# Side-chain replacements in a minibinder against a DjlA-domain protein

A surface that mixes exposed hydrophobic groups with charged and polar side chains poses a double problem: a binder must cover the former without leaving the latter stripped of water and partners. The site considered here, on a co-chaperone DjlA N-terminal domain-containing protein from unclassified Bacteroidota, was such a surface. All structures and outcomes below were predicted by a model, and none was measured.

Target sequence: MSSPMSRSVAGYHMLMILSAVDGRFNGKEDKIIRQFMEENLGQLPDLESEMDIISAMKSEDYALHFNTAMNDFYMDSTLDQRNHFLDMATRLVAADKQISKRENLFLNELYNAWEYEREI

Starting minibinder, 66 residues: SDRETTEAFVAAVRDGDRAALQRIIDATKKDEDAASRLFYNIAELLFDGEISNPRLARRALEQLFA

The two are predicted to dock like this:
Amino acid sequence: MSSPMSRSVAGYHMLMILSAVDGRFNGKEDKIIRQFMEENLGQLPDLESEMDIISAMKSEDYALHFNTAMNDFYMDSTLDQRNHFLDMATRLVAADKQISKRENLFLNELYNAWEYEREI
Amino acid sequence: SDRETTEAFVAAVRDGDRAALQRIIDATKKDEDAASRLFYNIAELLFDGEISNPRLARRALEQLFA
Repeated sequence: MSSPMSRSVAGYHMLMILSAVDGRFNGKEDKIIRQFMEENLGQLPDLESEMDIISAMKSEDYALHFNTAMNDFYMDSTLDQRNHFLDMATRLVAADKQISKRENLFLNELYNAWEYEREI
Repeated sequence: SDRETTEAFVAAVRDGDRAALQRIIDATKKDEDAASRLFYNIAELLFDGEISNPRLARRALEQLFA
């Protein structure tokens, strides 16, 4: 059916979904997403193609796709990369100072999935 | 003030003081604009690597909008 997304593609998809659910894609969010791409990549995804995928997606499908991307990122990343991504996603959600309930739910899903406290 | 709230949050995270964090969250949630500004300030500190216990800070941010 489909191959797992690379870390860079999965990360981009998650950030795009977070931006899409707040309904306010703006200059601050664009800067954060571009910074993510610059900091995480030797391999940039085709941004237009990936943007088209998310733009065409129905909002009820965001949860399943976000979960898929979250798992694909995990499987292709180190702990340091995941921690850095969590902080970038947090900054993205905060960027417009209007934190939507849906953004908060997706961000919290990341925190819970990647920071499950078996060791604490 | 925003600065005082942010500093109190950071100190409570550093000290693992969950009761102090809860009090800050409960007080700040009363004003959505103040909650958003605190979230922004902590998010910036997290991104800059200036939070000593990032997991606890993220848990507290989660509660701020619960």

Binder helix 3 initially laid F39, Y40 and A43 across a patch formed by target T90, A94, K97 and I99. Binder E44 formed a salt bridge with target R91, and F47 rested against target Q35, M88 and R91. On helix 4, R58 paired with target D87 and E115, while R55, E62 and F65 met target E115, N108 and I99, respectively. Each candidate was made from, and compared with, the best design so far, called the incumbent. Replacements always refer to the binder.

1. A43H/F47M was predicted to bind more weakly than the starting design. The small A43 had sat against target T90, and the F47 ring against target Q35, M88 and R91. The candidate could not be placed reliably, so crowding by histidine and loss of the flat aromatic surface both remained possible causes.

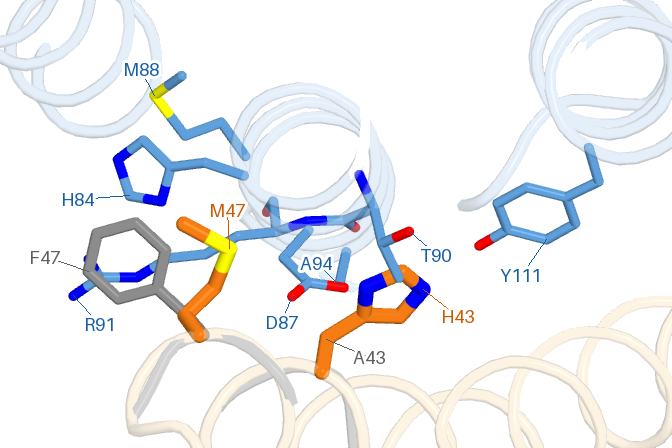
A43H/F47M overlaid on the earlier pose near target M88, T90 and R91, with old side chains gray, new ones orange and target residues blue. In every panel, a dashed line is a polar contact in that particular model; the description keeps to bonds found in a majority of the models.

2. L46H/R55L was predicted to impair binding. In the incumbent, L46 grazed target D87 and T90, and R55 lay against target E115. No dependable pose emerged. Removing a positive charge beside an acid may have hurt, as may introducing a polar ring at the interface edge.

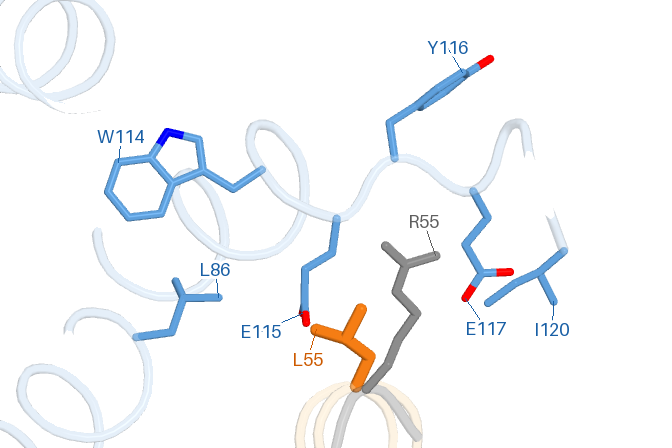
R55L superimposed on the earlier pose, near target L86, W114 and E115.

3. With F47I/R55A, the binder was predicted to bind worse. A shorter, branched side chain replaced the ring beside target M88 and R91, and a methyl group replaced the arginine that had reached target E115. Both plausibly reduced contact area, although the new binding geometry was uncertain.

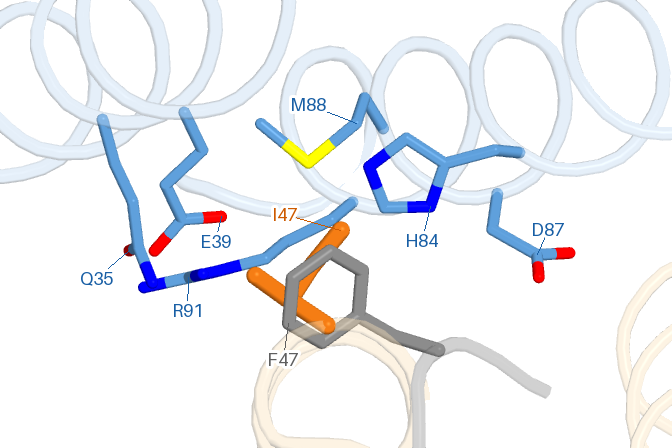
F47I with target Q35, H84, M88 and R91.

4. Weaker binding was predicted for E44K/L46M, which had no well-defined placement. Lysine put a positive charge where E44 had paired with target R91, suggesting that attraction had become repulsion. Any effect of the methionine near target D87 and T90 could not be separated from this.

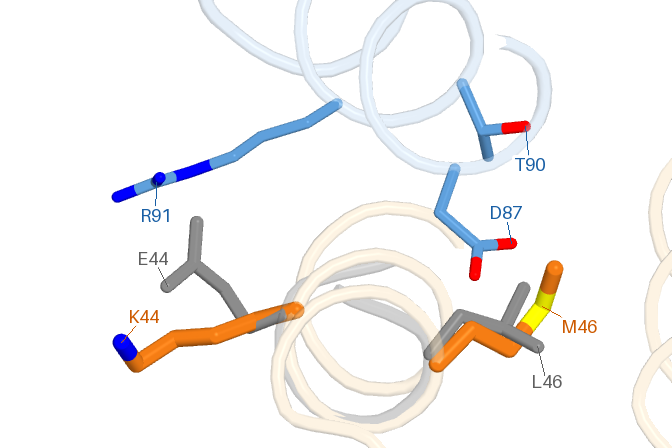
E44K/L46M laid onto the earlier pose, beside target D87, T90 and R91.

5. The F47I/R58L candidate was predicted to bind more weakly. R58 had lain along target L86 and Y111 while pairing with target D87 and E115. Leucine could offer hydrocarbon surface but no salt bridge. Because the F47 ring was also removed and no reliable complex resulted, neither replacement could be blamed alone.

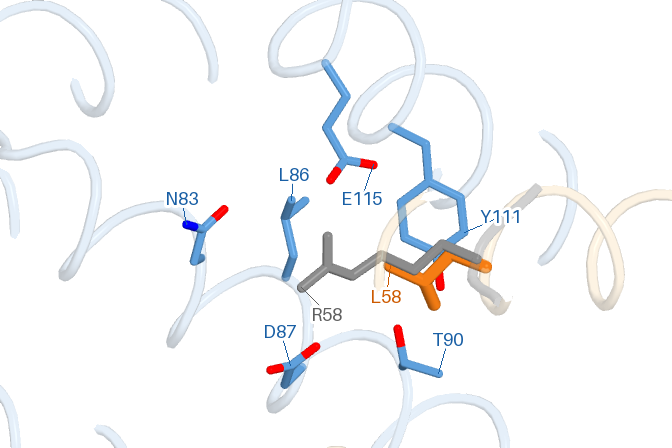
R58L overlaid on the earlier pose, among target L86, D87, Y111 and E115.

6. Together, A43L/R58M were predicted to impair binding, and the binder's position was unresolved. Methionine kept much of arginine's reach but lacked the charge that complemented target D87 and E115. Leucine may also have been too large for the space that A43 occupied against target T90.

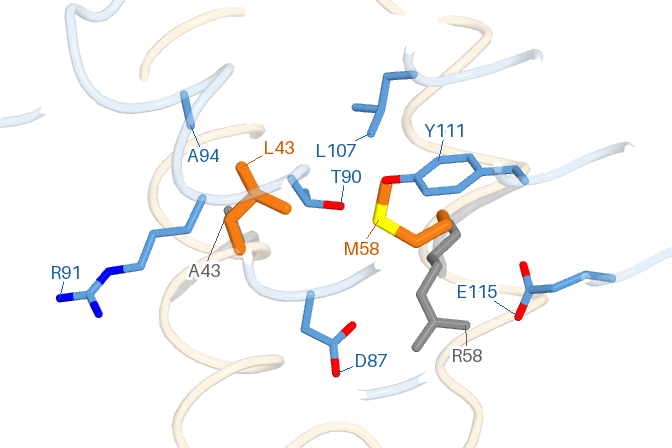
A43L/R58M on the earlier pose, with target D87, T90, A94 and E115.

7. R55Y left predicted binding essentially unchanged. Tyrosine preserved the contact with target E115 and both leaned on and hydrogen-bonded to target N83 and R118. Elsewhere, binder Y40 gained a hydrogen bond to target K28. These additions may merely have offset the lost charge, since exposed hydrogen bonds compete with water. The starting design remained the incumbent.

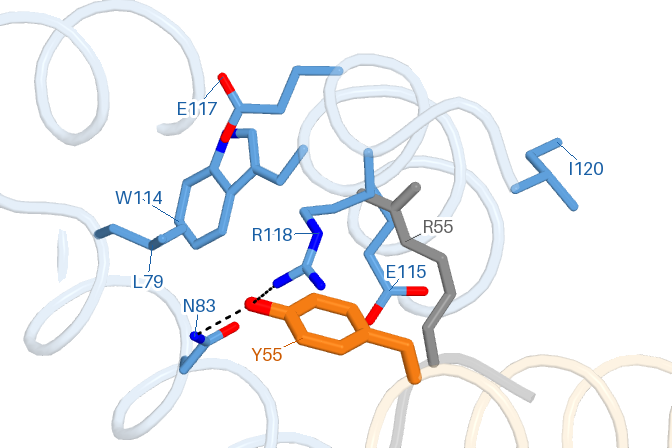
R55Y beside target N83, E115 and R118.

8. E44R/L61Y was predicted to bind worse and gave no trustworthy pose. As in candidate 4, the acid facing target R91 became a base, making repulsion a reasonable inference. However, L61 had only brushed target T90, and a bulky tyrosine there could have disturbed the fit independently.

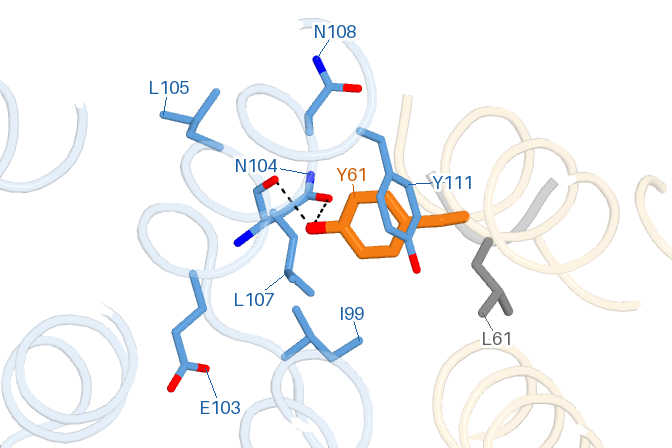
L61Y near target I99, N104, L107 and N108.

9. E62Y/A66Q was predicted to bind more tightly and became the incumbent. Whereas E62 had contacted target N108, Y62 nestled against target L86, T90, L107 and Y111 and hydrogen-bonded to T90. Binder R55 also gained a salt bridge to target E115. The terminal A66 had skimmed target N104, and Q66 made no persistent contact. The contacts pointed to tyrosine, whose ring and hydroxyl suited this largely hydrophobic patch, but it was not tested alone.

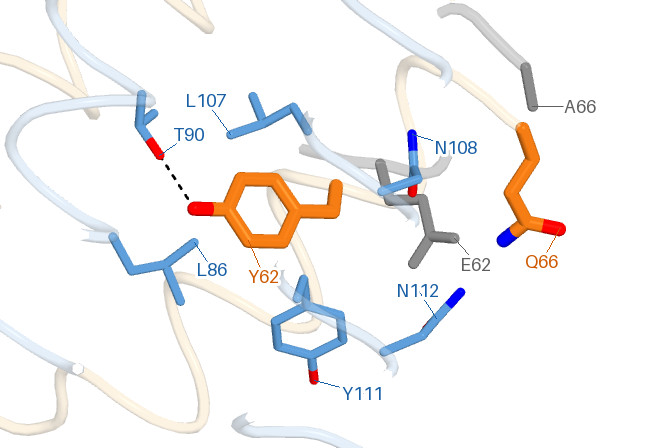
E62Y/A66Q with target L86, T90, L107 and Y111.

10. The T5I/Q66D candidate was predicted to bind about as well as the new incumbent and was not retained. Position 5, in helix 1, had no lasting target contact before or after. D66 only grazed target N104 and N108, and binder F47 lost a contact with target H84. Both replaced positions appeared peripheral.

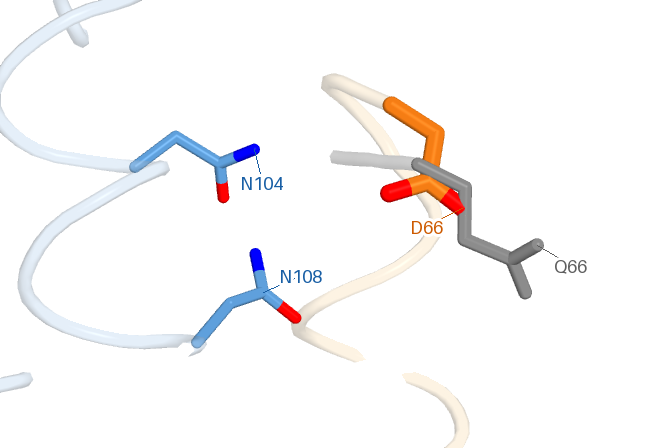
Q66D near target N104 and N108.

11. S36F/A43I was predicted to impair binding severely, leaving no credible placement. S36 had lightly touched the target loop at K97, Q98 and I99, and A43 had abutted target T90. Enlarging both may have held helix 3 off the surface. Every larger residue tried at position 43 accompanied a loss, though always with a second replacement.

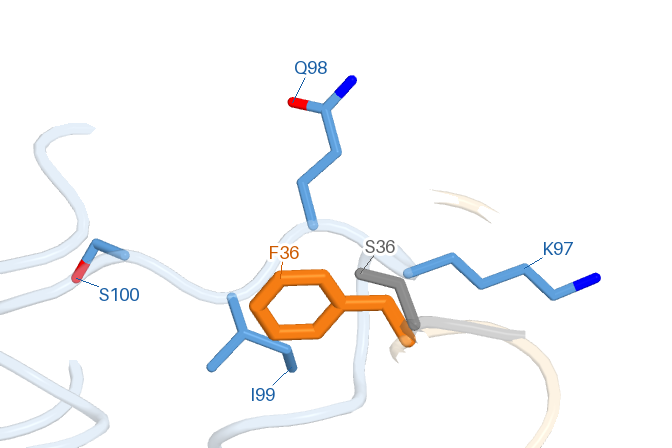
S36F superimposed on the earlier pose, beside target K97, Q98 and I99.

12. R59K made no appreciable difference to predicted binding, and the incumbent stood. Lysine, like arginine, made only glancing contact with target Y111, while binder R55 lost its packing against target E115. Keeping the positive charge at a lightly engaged position presumably changed little.

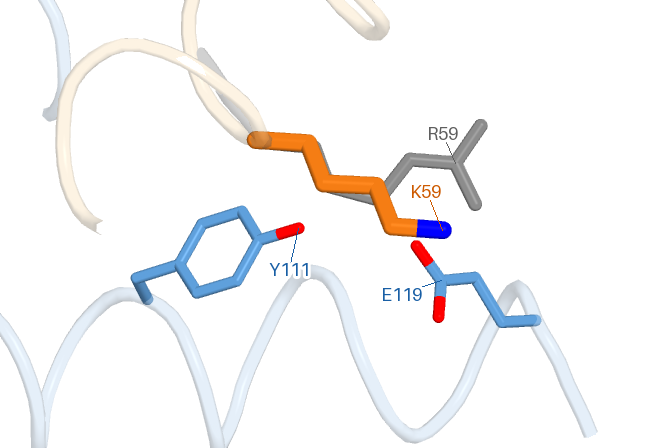
R59K with target Y111 and E119.

13. A19E/F39Y was predicted to bind far more tightly, and both replacements were carried forward. Y39 kept phenylalanine's contacts with target T90, A94 and I99 and added target V93. Position 19, in helix 2, made no stable target contact with either side chain. A better-seated ring was the more direct explanation, but the modest contact change did not account for so large a gain, and an indirect contribution from E19 remained possible.

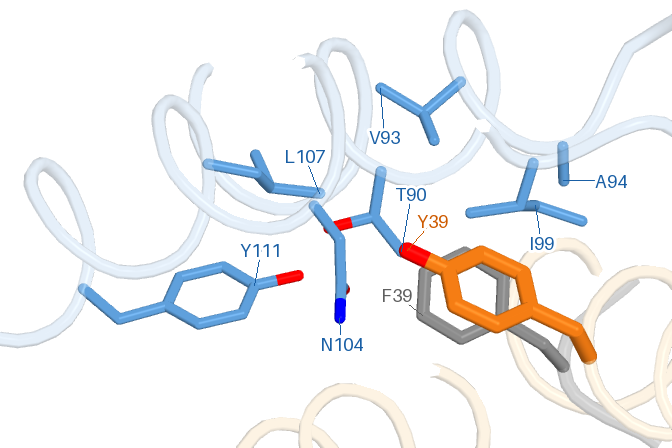
F39Y among target T90, V93, A94 and I99.

14. Much weaker binding was predicted for Y39F/R59K. The restored F39 touched target T90 and A94 but lost V93 and I99. In this incumbent, R59 had rested on target Y111 and paired with target E115, whereas K59 merely brushed Y111. Binder Y62 also lost its contact with target N108 and its backbone hydrogen bond to target N104. Since E19 was still present and R59K had earlier been neutral, the result implicated the Y39 hydroxyl, with the caveat that R59 now had more to lose.

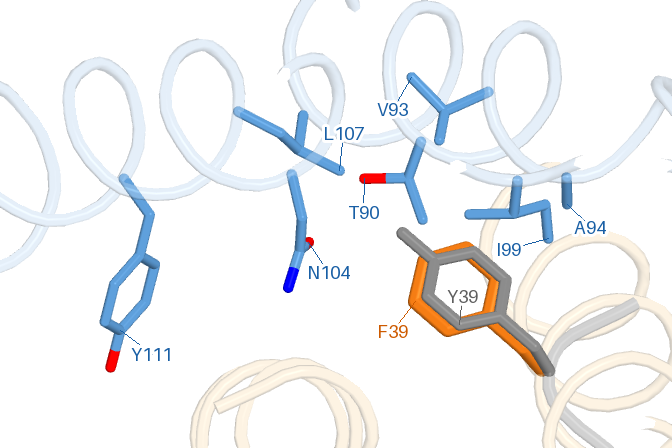
Y39F with target T90, V93, A94, I99 and N104.

15. R58L alone was predicted to bind far worse, with no reliable pose. This isolated a replacement that had been paired in candidate 5. Arginine had supplied both packing against target L86 and Y111 and salt bridges to target D87 and E115. The loss suggested that a shorter, purely hydrophobic side chain could not serve this acidic site.

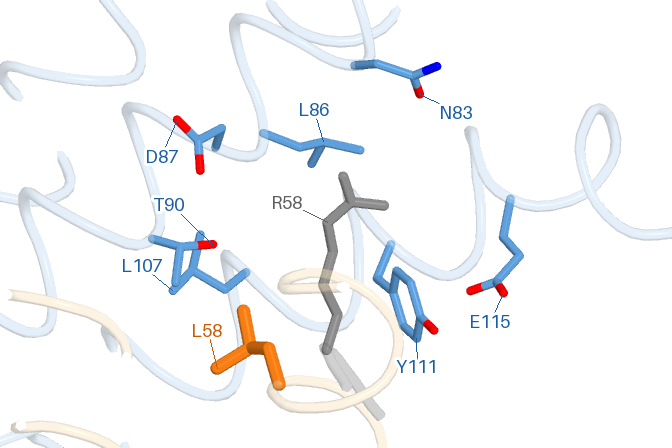
R58L laid onto the earlier pose, near target L86, D87, Y111 and E115.

16. L45M was predicted to improve binding and entered the incumbent. Neither leucine nor methionine at this helix 3 position made sustained contact with the target. Binder R55 gained packing against target Y111 but also approached the like-charged target R118. The contacts did not clearly explain the gain, although altered packing within the binder was conceivable.

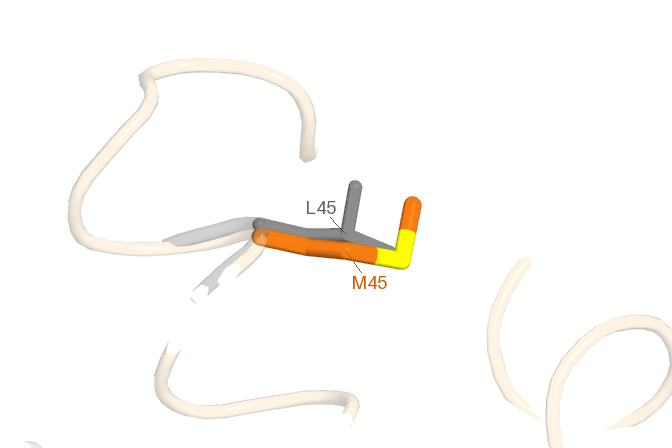
L45M, with no target residue close enough to be drawn.

17. For L46A/Y62M, binding was predicted to be much worse. A46 scarcely reached target D87, on which leucine had rested. M62 retained contact with target N108 and Y111 but lost target L86, T90 and L107, along with the hydrogen bonds to target T90 and N104. Binder Y39 lost its packing and hydrogen bond with target N104, and F47 lost target H84. New contacts from binder Y39 to target V93 and from binder R59 to target N112, the latter a hydrogen bond, did not compensate. Loss of tyrosine seemed the likelier cause, although shortening L46 could have contributed.

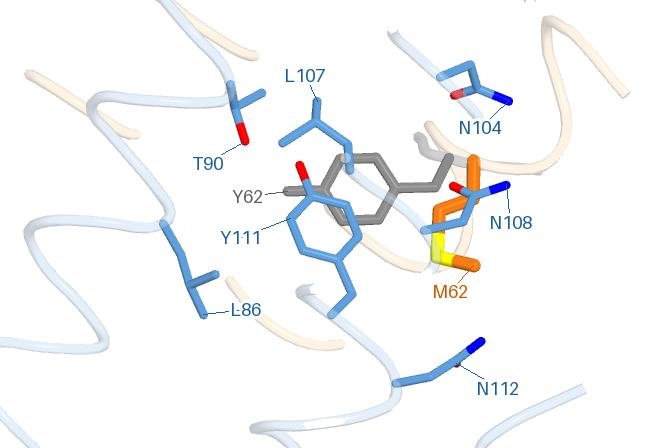
Y62M among target L86, T90, L107, N108 and Y111.

The best design overall was candidate 16, which carried A19E/F39Y/L45M/E62Y/A66Q and was predicted to bind far more tightly than the starting design, with a confidently modelled interface.

Final sequence: SDRETTEAFVAAVRDGDREALQRIIDATKKDEDAASRLYYNIAEMLFDGEISNPRLARRALYQLFQ

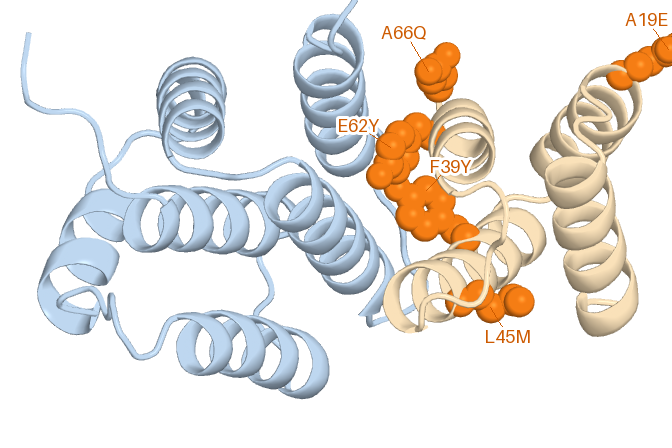
The final complex, with the target pale blue, the binder pale orange and side chains that differ from the start shown as orange spheres.

For this target, the predictions favored tyrosine at binder positions 39 and 62, each combining ring packing with hydrogen bonding. In the final model, Y39 covered target T90, A94 and I99 and bonded to target N104, while Y62 spanned target L86, L107, N108 and Y111 and bonded to target T90. Each was introduced and removed alongside another replacement, so the evidence was consistent but indirect. The clearest single preference was for arginine at position 58, opposite target D87.

Around these, the predictions favored keeping a small residue at position 43, an acid at 44 facing target R91, leucine at 46 and an aromatic ring at 47, all inferred from paired replacements. Binder Y40 and F65 also lined the interface but were never varied. Methionine was preferred at 45 without steady target contact, and tyrosine at 55 and lysine at 59 were tolerated when tried alone. The predictions argued against adding bulk at 36 and 43, placing positive charge opposite target R91, neutralizing position 58, and trading the interface rings at 47 and 62 for aliphatic side chains.